Scientist: The target is a HEPN domain-containing protein from Sulfolobaceae, with this sequence: MRKFEVLLKEANDDLERGNLNKAVSALYFAVRKRLECILLILRYEVPRRDDKLANVLKYLGYSEESKIFIELYELRKKADYSEELISKEEAKKALEYATRILKILEKLEERVK

The starting design is a 63-residue minibinder: SKSLMERVFEALDAMPGASKEELMKEAERMIEEALRSGEITRREARTAIMLASGRATFLVNFQ

This is the structural model for those sequences.
């Protein structure tokens, strides 16, 4: 099982337990791990900064998904570092964002292999 | 146009009061049809099932 799939499973387990902060964090890292693997296949350097990583999506022609990745990153920062808790609506958005980004990453991976 | 997962999420959202088993049965039906038609690969189907499970869990536990 690939690492991003393990992280998706962990996110599902967290949702089942009501651990919304952990779920949002796991969703973000599933997306990030998948994107990193694709960049390595393409022989791109993997940026450490998330704004630069989002710019790679934009450069590859996925401007809307780049914006969504930034929003998902902001939710992960809230989940991990803020005193505020992730709400049900924020967890719902994170799942929708991750789902949309993973769709284009699946297609991109198929194209490059 | 609407992706498979957009269609799946919409279908699940339109099943108020459904159990997780009922939601997953519908999601798996749609994903299997997409696999059979060649819209997605087997690996894509596996990921789709995981994402549908997350949505179904959300609908049962939080909505």
């Amino acid at each position: 099982m690939r690492k991003f799939e393990v992280l998706l499973k962990e996110a599902n387990d967290d949702l089942e337990r009501g651990n919304l902060n952990k779920a949002v964090s796991a969703l973000y890292f599933a997306v990030r791990k998948r994107l990193e693997c694709i960049l390595l296949i393409l022989r791109y350097e993997v940026p450490r900064r998330d704004d630069k990583l989002a710019n790679v999506l934009k450069y590859l022609g996925y401007s809307e998904e780049s914006k969504i990745f930034i929003e998902l990153y902001e939710l992960r920062k809230k989940a991990d570092y803020s005193e505020e808790l992730i709400s049900k609506e924020e967890a719902k958005k994170a799942l929708e964002y991750a789902t949309r980004i993973l769709k284009i990453l699946e297609k991109l991976e198929e194209r490059v292999k | 146009s609407k992706s498979l997962m957009e269609r799946v999420f919409e279908a699940l959202d339109a099943m108020p009061g459904a159990s997780k088993e009922e939601l997953m049965k519908e999601a798996e039906r749609m994903i299997e049809e997409a696999l059979r038609s060649g819209e997605i690969t087997r690996r894509e189907a596996r990921t789709a099932i995981m994402l549908a499970s997350g949505r179904a869990t959300f609908l049962v536990n939080f909505q």

How does it sit?

Colleague: Mostly on its third helix. At one end, binder R43 and E44 meet charged target residues. In the middle, M50 lies against target E5, L8 and K9, and L51 against T99. At the far end, F58 and F62 flank target K88. These structures and every shift in binding are computed predictions, with no measurement to confirm them.

Scientist: Binder L51 rests on target T99. What does L51I do?

Colleague: It underperforms badly in silico, with no reliable pose. Isoleucine branches closer to the backbone, so the site probably depends on leucine's shape as well as its hydrophobicity.

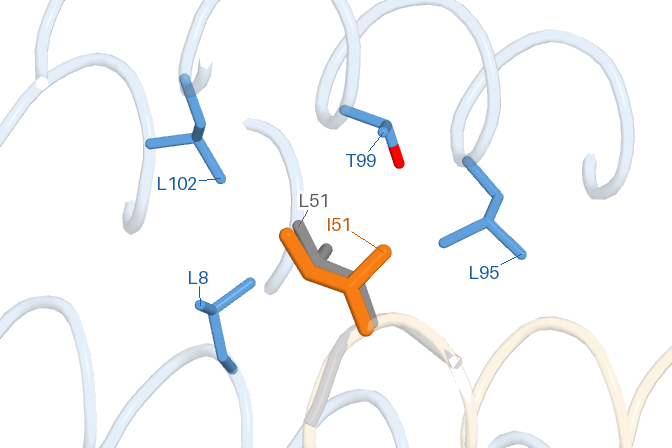
L51I near target L8, L95, T99 and L102, with the old side chain gray, the new one orange and target residues blue. The close-ups each come from a single predicted structure, whose polar contacts are dashed; the text goes by what most predictions agree on, which may be fewer bonds.

Scientist: Binder R43 forms a salt bridge with target E110 but sits near the positive R2 and R34. And R43I?

Colleague: That mutant ranks lower, and its placement is uncertain. Isoleucine removes the repulsion but also the salt bridge, and presumably offers nothing to such polar surroundings.

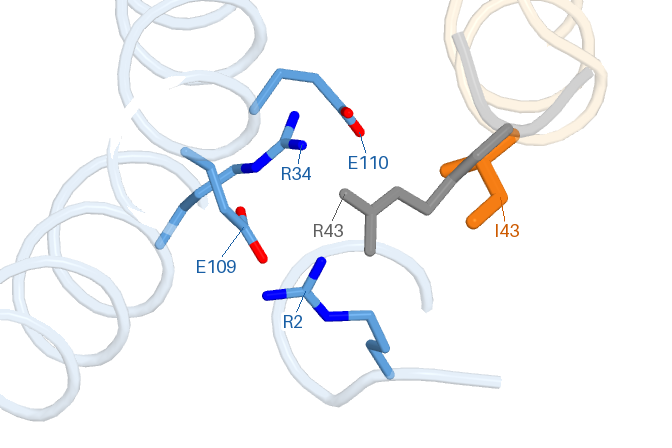
R43I with target R2, R34, E109 and E110.

Scientist: Binder T57 touches target L15 and E16, while F62 covers G18, L20 and K88 and makes a backbone hydrogen bond to K88. What about T57F with F62L?

Colleague: The pair is predicted to be very damaging, and no trustworthy pose emerges. A ring may crowd position 57, or leucine may underfill 62; the effects can't be separated.

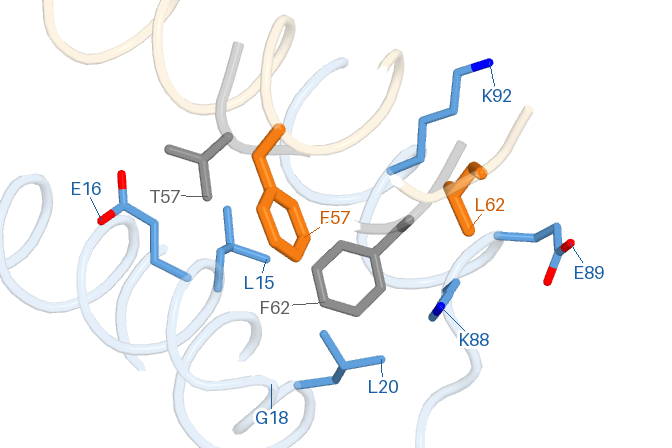
T57F and F62L with target L15, E16, G18, L20 and K88.

Scientist: Binder S53 only grazes target N12. How does S53R fare?

Colleague: It far outperforms the parent sequence in silico and takes its place. Arginine still only brushes N12, though binder F62 gains contact with target L15. Those contacts don't explain so large a gain.

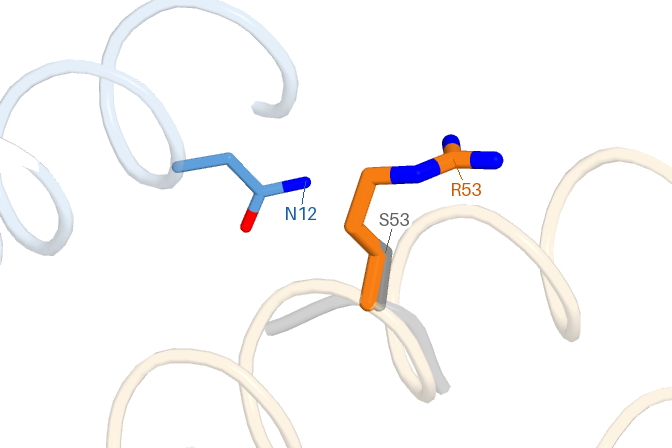
S53R beside target N12.

Scientist: Binder R43 now pairs with target E106 and E109, near the positive R2, R34 and K113. Binder F58 lies against K88, A91 and K92. What happens with R43S plus F58Y?

Colleague: The modelled interface improves, and both mutations carry forward. S43 hydrogen-bonds to target E106, while Y58 stays against K88 and K92 and hydrogen-bonds to the K88 backbone. Binder L51 also reaches target L102. Serine may relieve repulsion while keeping a polar contact, but either mutation could be responsible.

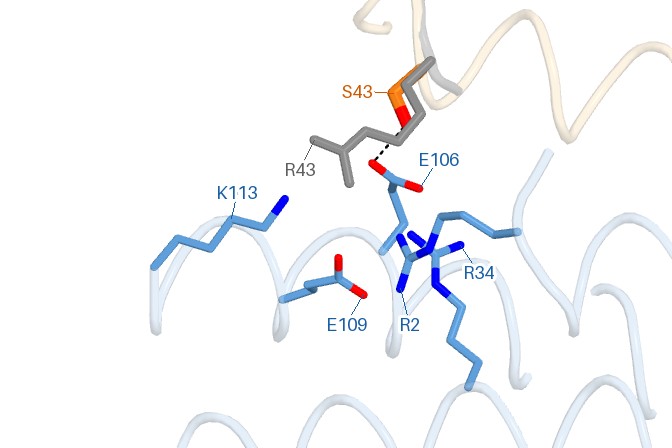
R43S with target R2, R34, E106, E109 and K113.

Scientist: Given those contacts of binder Y58 with target K88 and K92, what about Y58H?

Colleague: It ranks far lower, without a dependable pose. Histidine's smaller, more polar ring likely covers the lysines' hydrocarbon stems less well than a six-membered ring does.

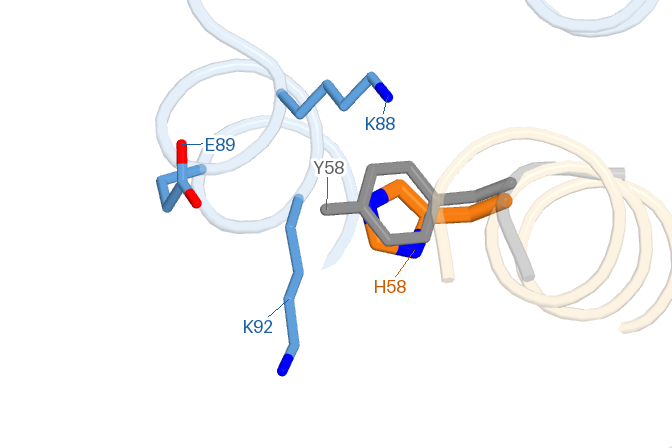
Y58H with target K88, E89 and K92.

Scientist: Binder F62 spans target L15, G18, L20 and K88. What does F62A do?

Colleague: It is predicted to be very harmful, and the binder can't be placed with confidence. A methyl group probably leaves that largely nonpolar patch uncovered.

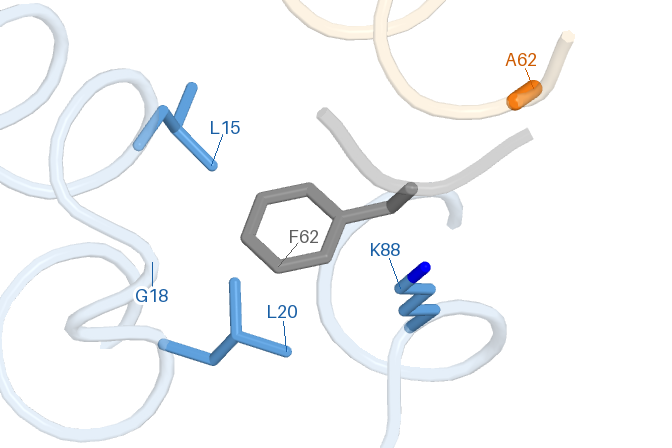
F62A with target L15, G18, L20 and K88.

Scientist: On the binder's second helix, K20 forms a salt bridge with target E16. And K20F?

Colleague: The modelled interface deteriorates sharply, leaving no convincing pose. Phenylalanine can't pair with glutamate, so the lost charge is a plausible cause, though the ring might also disturb the binder's fold.

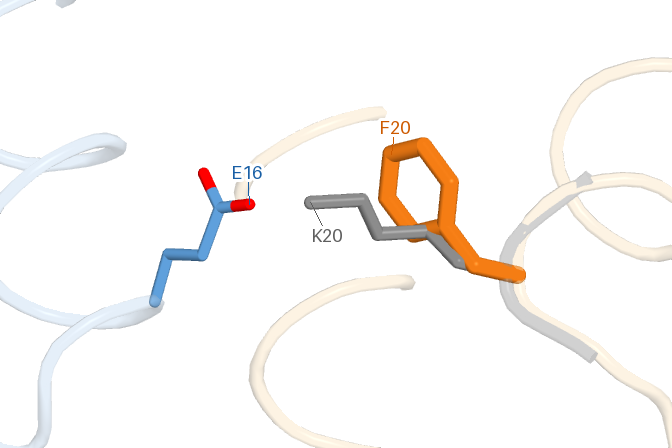
K20F beside target E16.

Scientist: Back to binder F62, on target L15, G18, L20 and K88. How does F62Q fare?

Colleague: It falls far below the parent sequence in silico, again with an uncertain pose. Glutamine is longer than alanine but polar, which suggests the patch needs a broad hydrophobic surface.

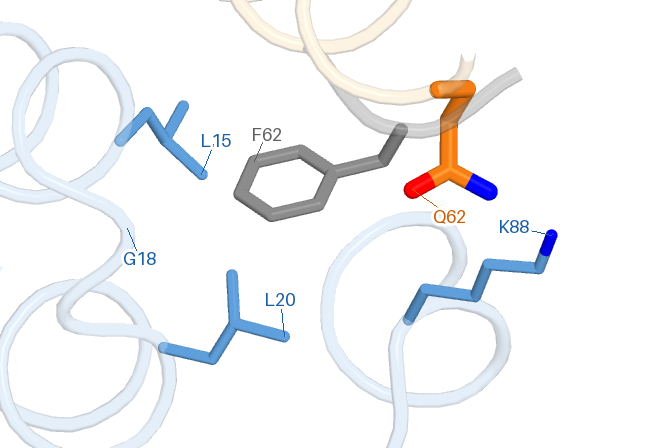
F62Q laid onto the parent sequence's pose, with target L15, G18, L20 and K88.

Scientist: Binder G54 makes just a backbone hydrogen bond to target N12. What about G54I?

Colleague: That is predicted to be advantageous, and it becomes the parent sequence. Isoleucine nestles against target L8, N12 and L95, apparently filling space that glycine leaves empty. Binder R53 now rests on N12 and T57 hydrogen-bonds to it, although the hydrogen bonds from M50 to N12 and from N61 to E16 disappear.

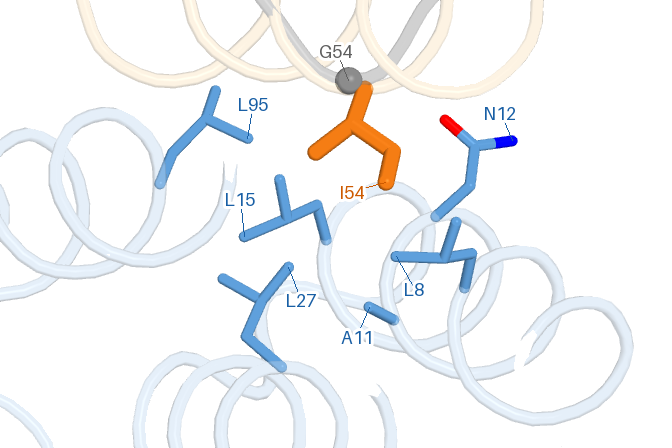
G54I with target L8, A11, N12, L15, L27 and L95.

Scientist: With binder R53 resting on target N12, what does R53T do?

Colleague: It is predicted to be tolerated, ranking about level, so R53 stays. Threonine hardly reaches N12, so that contact seems dispensable here. Why both residues do well, when serine earlier ranks far below arginine, remains unclear.

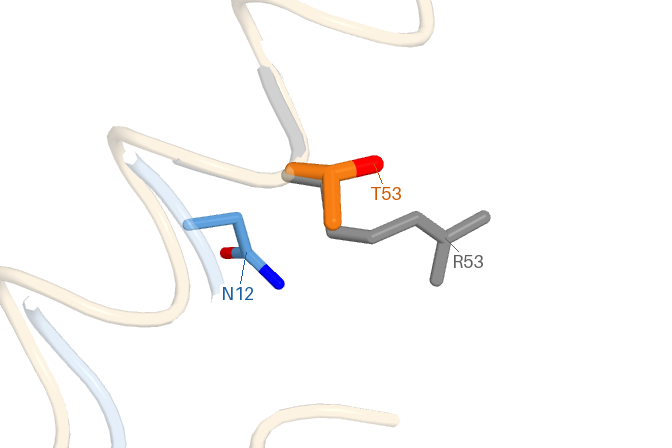
R53T beside target N12.

Scientist: Binder I54 touches target L8, N12 and L95, and N61 hydrogen-bonds to the backbone of L15. What about I54E with N61Q?

Colleague: This mutant underperforms heavily in silico, and the pose shifts. Q61 keeps the bond to L15, while E54 holds L8 and N12 but trades L95 for T99. Binder F9 leaves L95 for K103, and S3 and M5 lose their contacts with K103 and T99. A charge among leucines is the likelier cause, though neither mutation is isolated.

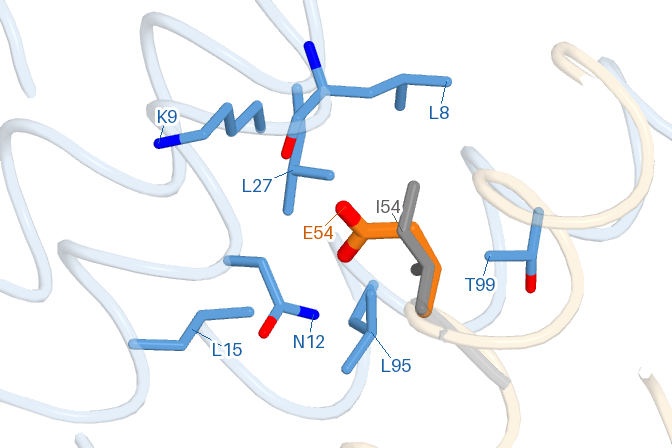
I54E, with the old binder laid onto the new pose, near target L8, N12, L95 and T99.

Scientist: Binder R46 forms a salt bridge with target E5. And R46K?

Colleague: The ranking hardly moves, and the parent sequence keeps R46. Lysine makes the same bridge, so either positive side chain appears to serve.

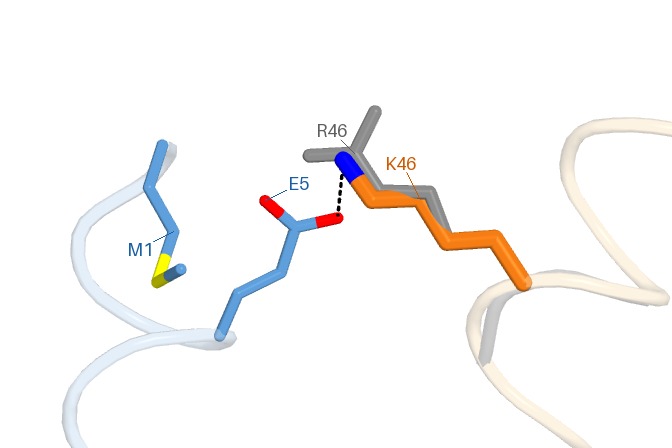
R46K with target M1 and E5.

Scientist: Binder S43 hydrogen-bonds to target E106. How does S43H fare?

Colleague: It is predicted to be harmless but no better, so serine stays. Histidine only skims E106, and binder E44 loses its salt bridge with target K107. Neither bond looks essential. Perhaps position 43 mainly needs to be polar without a full positive charge.

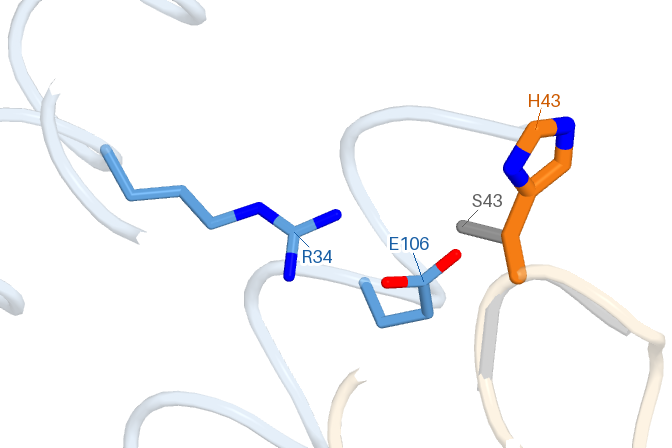
S43H with target R34 and E106.

Scientist: Binder S3 touches target K103, and E44 lies against E106 and K107, forming a salt bridge with K107. What happens with S3R plus E44Q?

Colleague: The pair ranks lower. R3 finds no stable contact, and Q44 keeps E106 but exchanges K107 for a hydrogen bond to E110. Binder T47 takes over hydrogen bonding to E106 from S43. Both mutations add net positive charge near target lysines, which may be unfavorable. The lost bridge alone is a weak explanation, since S43H loses it too.

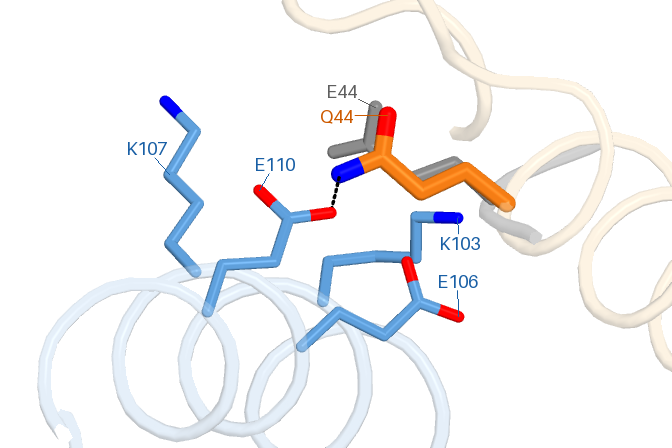
E44Q with target K103, E106, K107 and E110.

Scientist: Binder Y58 lies against target K88 and K92 and hydrogen-bonds to the K88 backbone. What does Y58F do?

Colleague: The modelled interface is about as good, and Y58 is retained. Phenylalanine loses the hydrogen bond but still covers both lysines, so the ring seems to matter more than the hydroxyl. That hints that R43S supplies the earlier joint gain, though the background now differs.

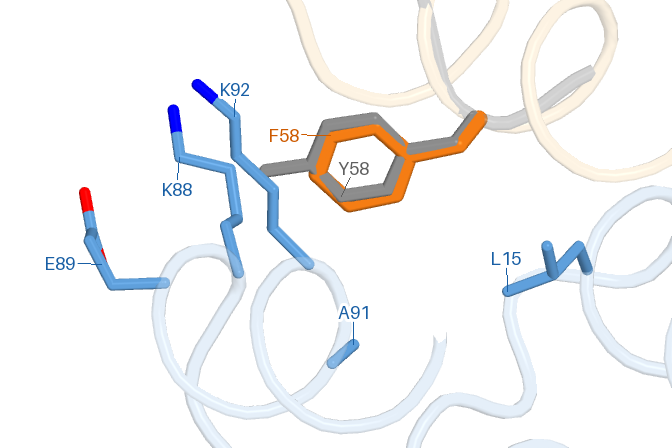
Y58F with target L15, K88, A91 and K92.

Scientist: Which design comes out best overall?

Colleague: The one carrying R43S, S53R, G54I and F58Y. It ranks far above the start, with a confidently predicted interface, and its sequence is: SKSLMERVFEALDAMPGASKEELMKEAERMIEEALRSGEITRSEARTAIMLARIRATYLVNFQ

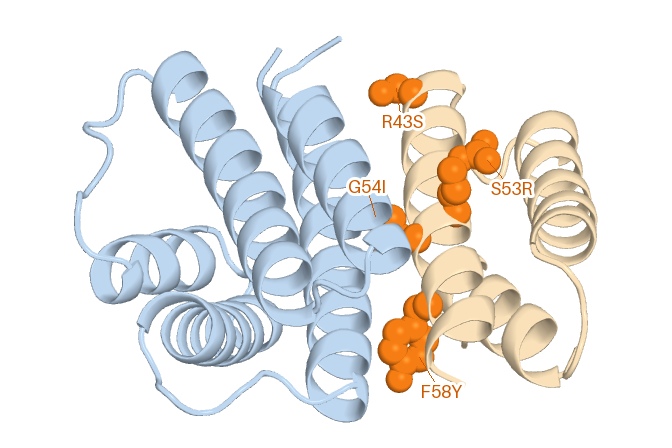
The whole final complex, with the target pale blue, the binder pale orange and side chains that differ from the start as orange spheres.

Scientist: So what does this target want from a binder?

Colleague: The predictions favor a helix with a well-fitted hydrophobic face. That means leucine at binder position 51 against target L8 and T99, isoleucine at 54 between L8 and L95, phenylalanine or tyrosine at 58 along K88 and K92, and phenylalanine at 62 over L15, G18 and L20.

Around that face, they favor binder K20 opposite target E16, arginine or lysine at 46 opposite E5, serine or histidine at 43 near E106, and arginine or threonine at 53 beside N12. They argue against isoleucine at 43 or 51, histidine at 58, phenylalanine at 20, and a small or polar residue at 62. On the weaker evidence of paired mutations, they also discourage a bulky ring at 57, a charge at 54, and added positive charge facing target K103 and K107.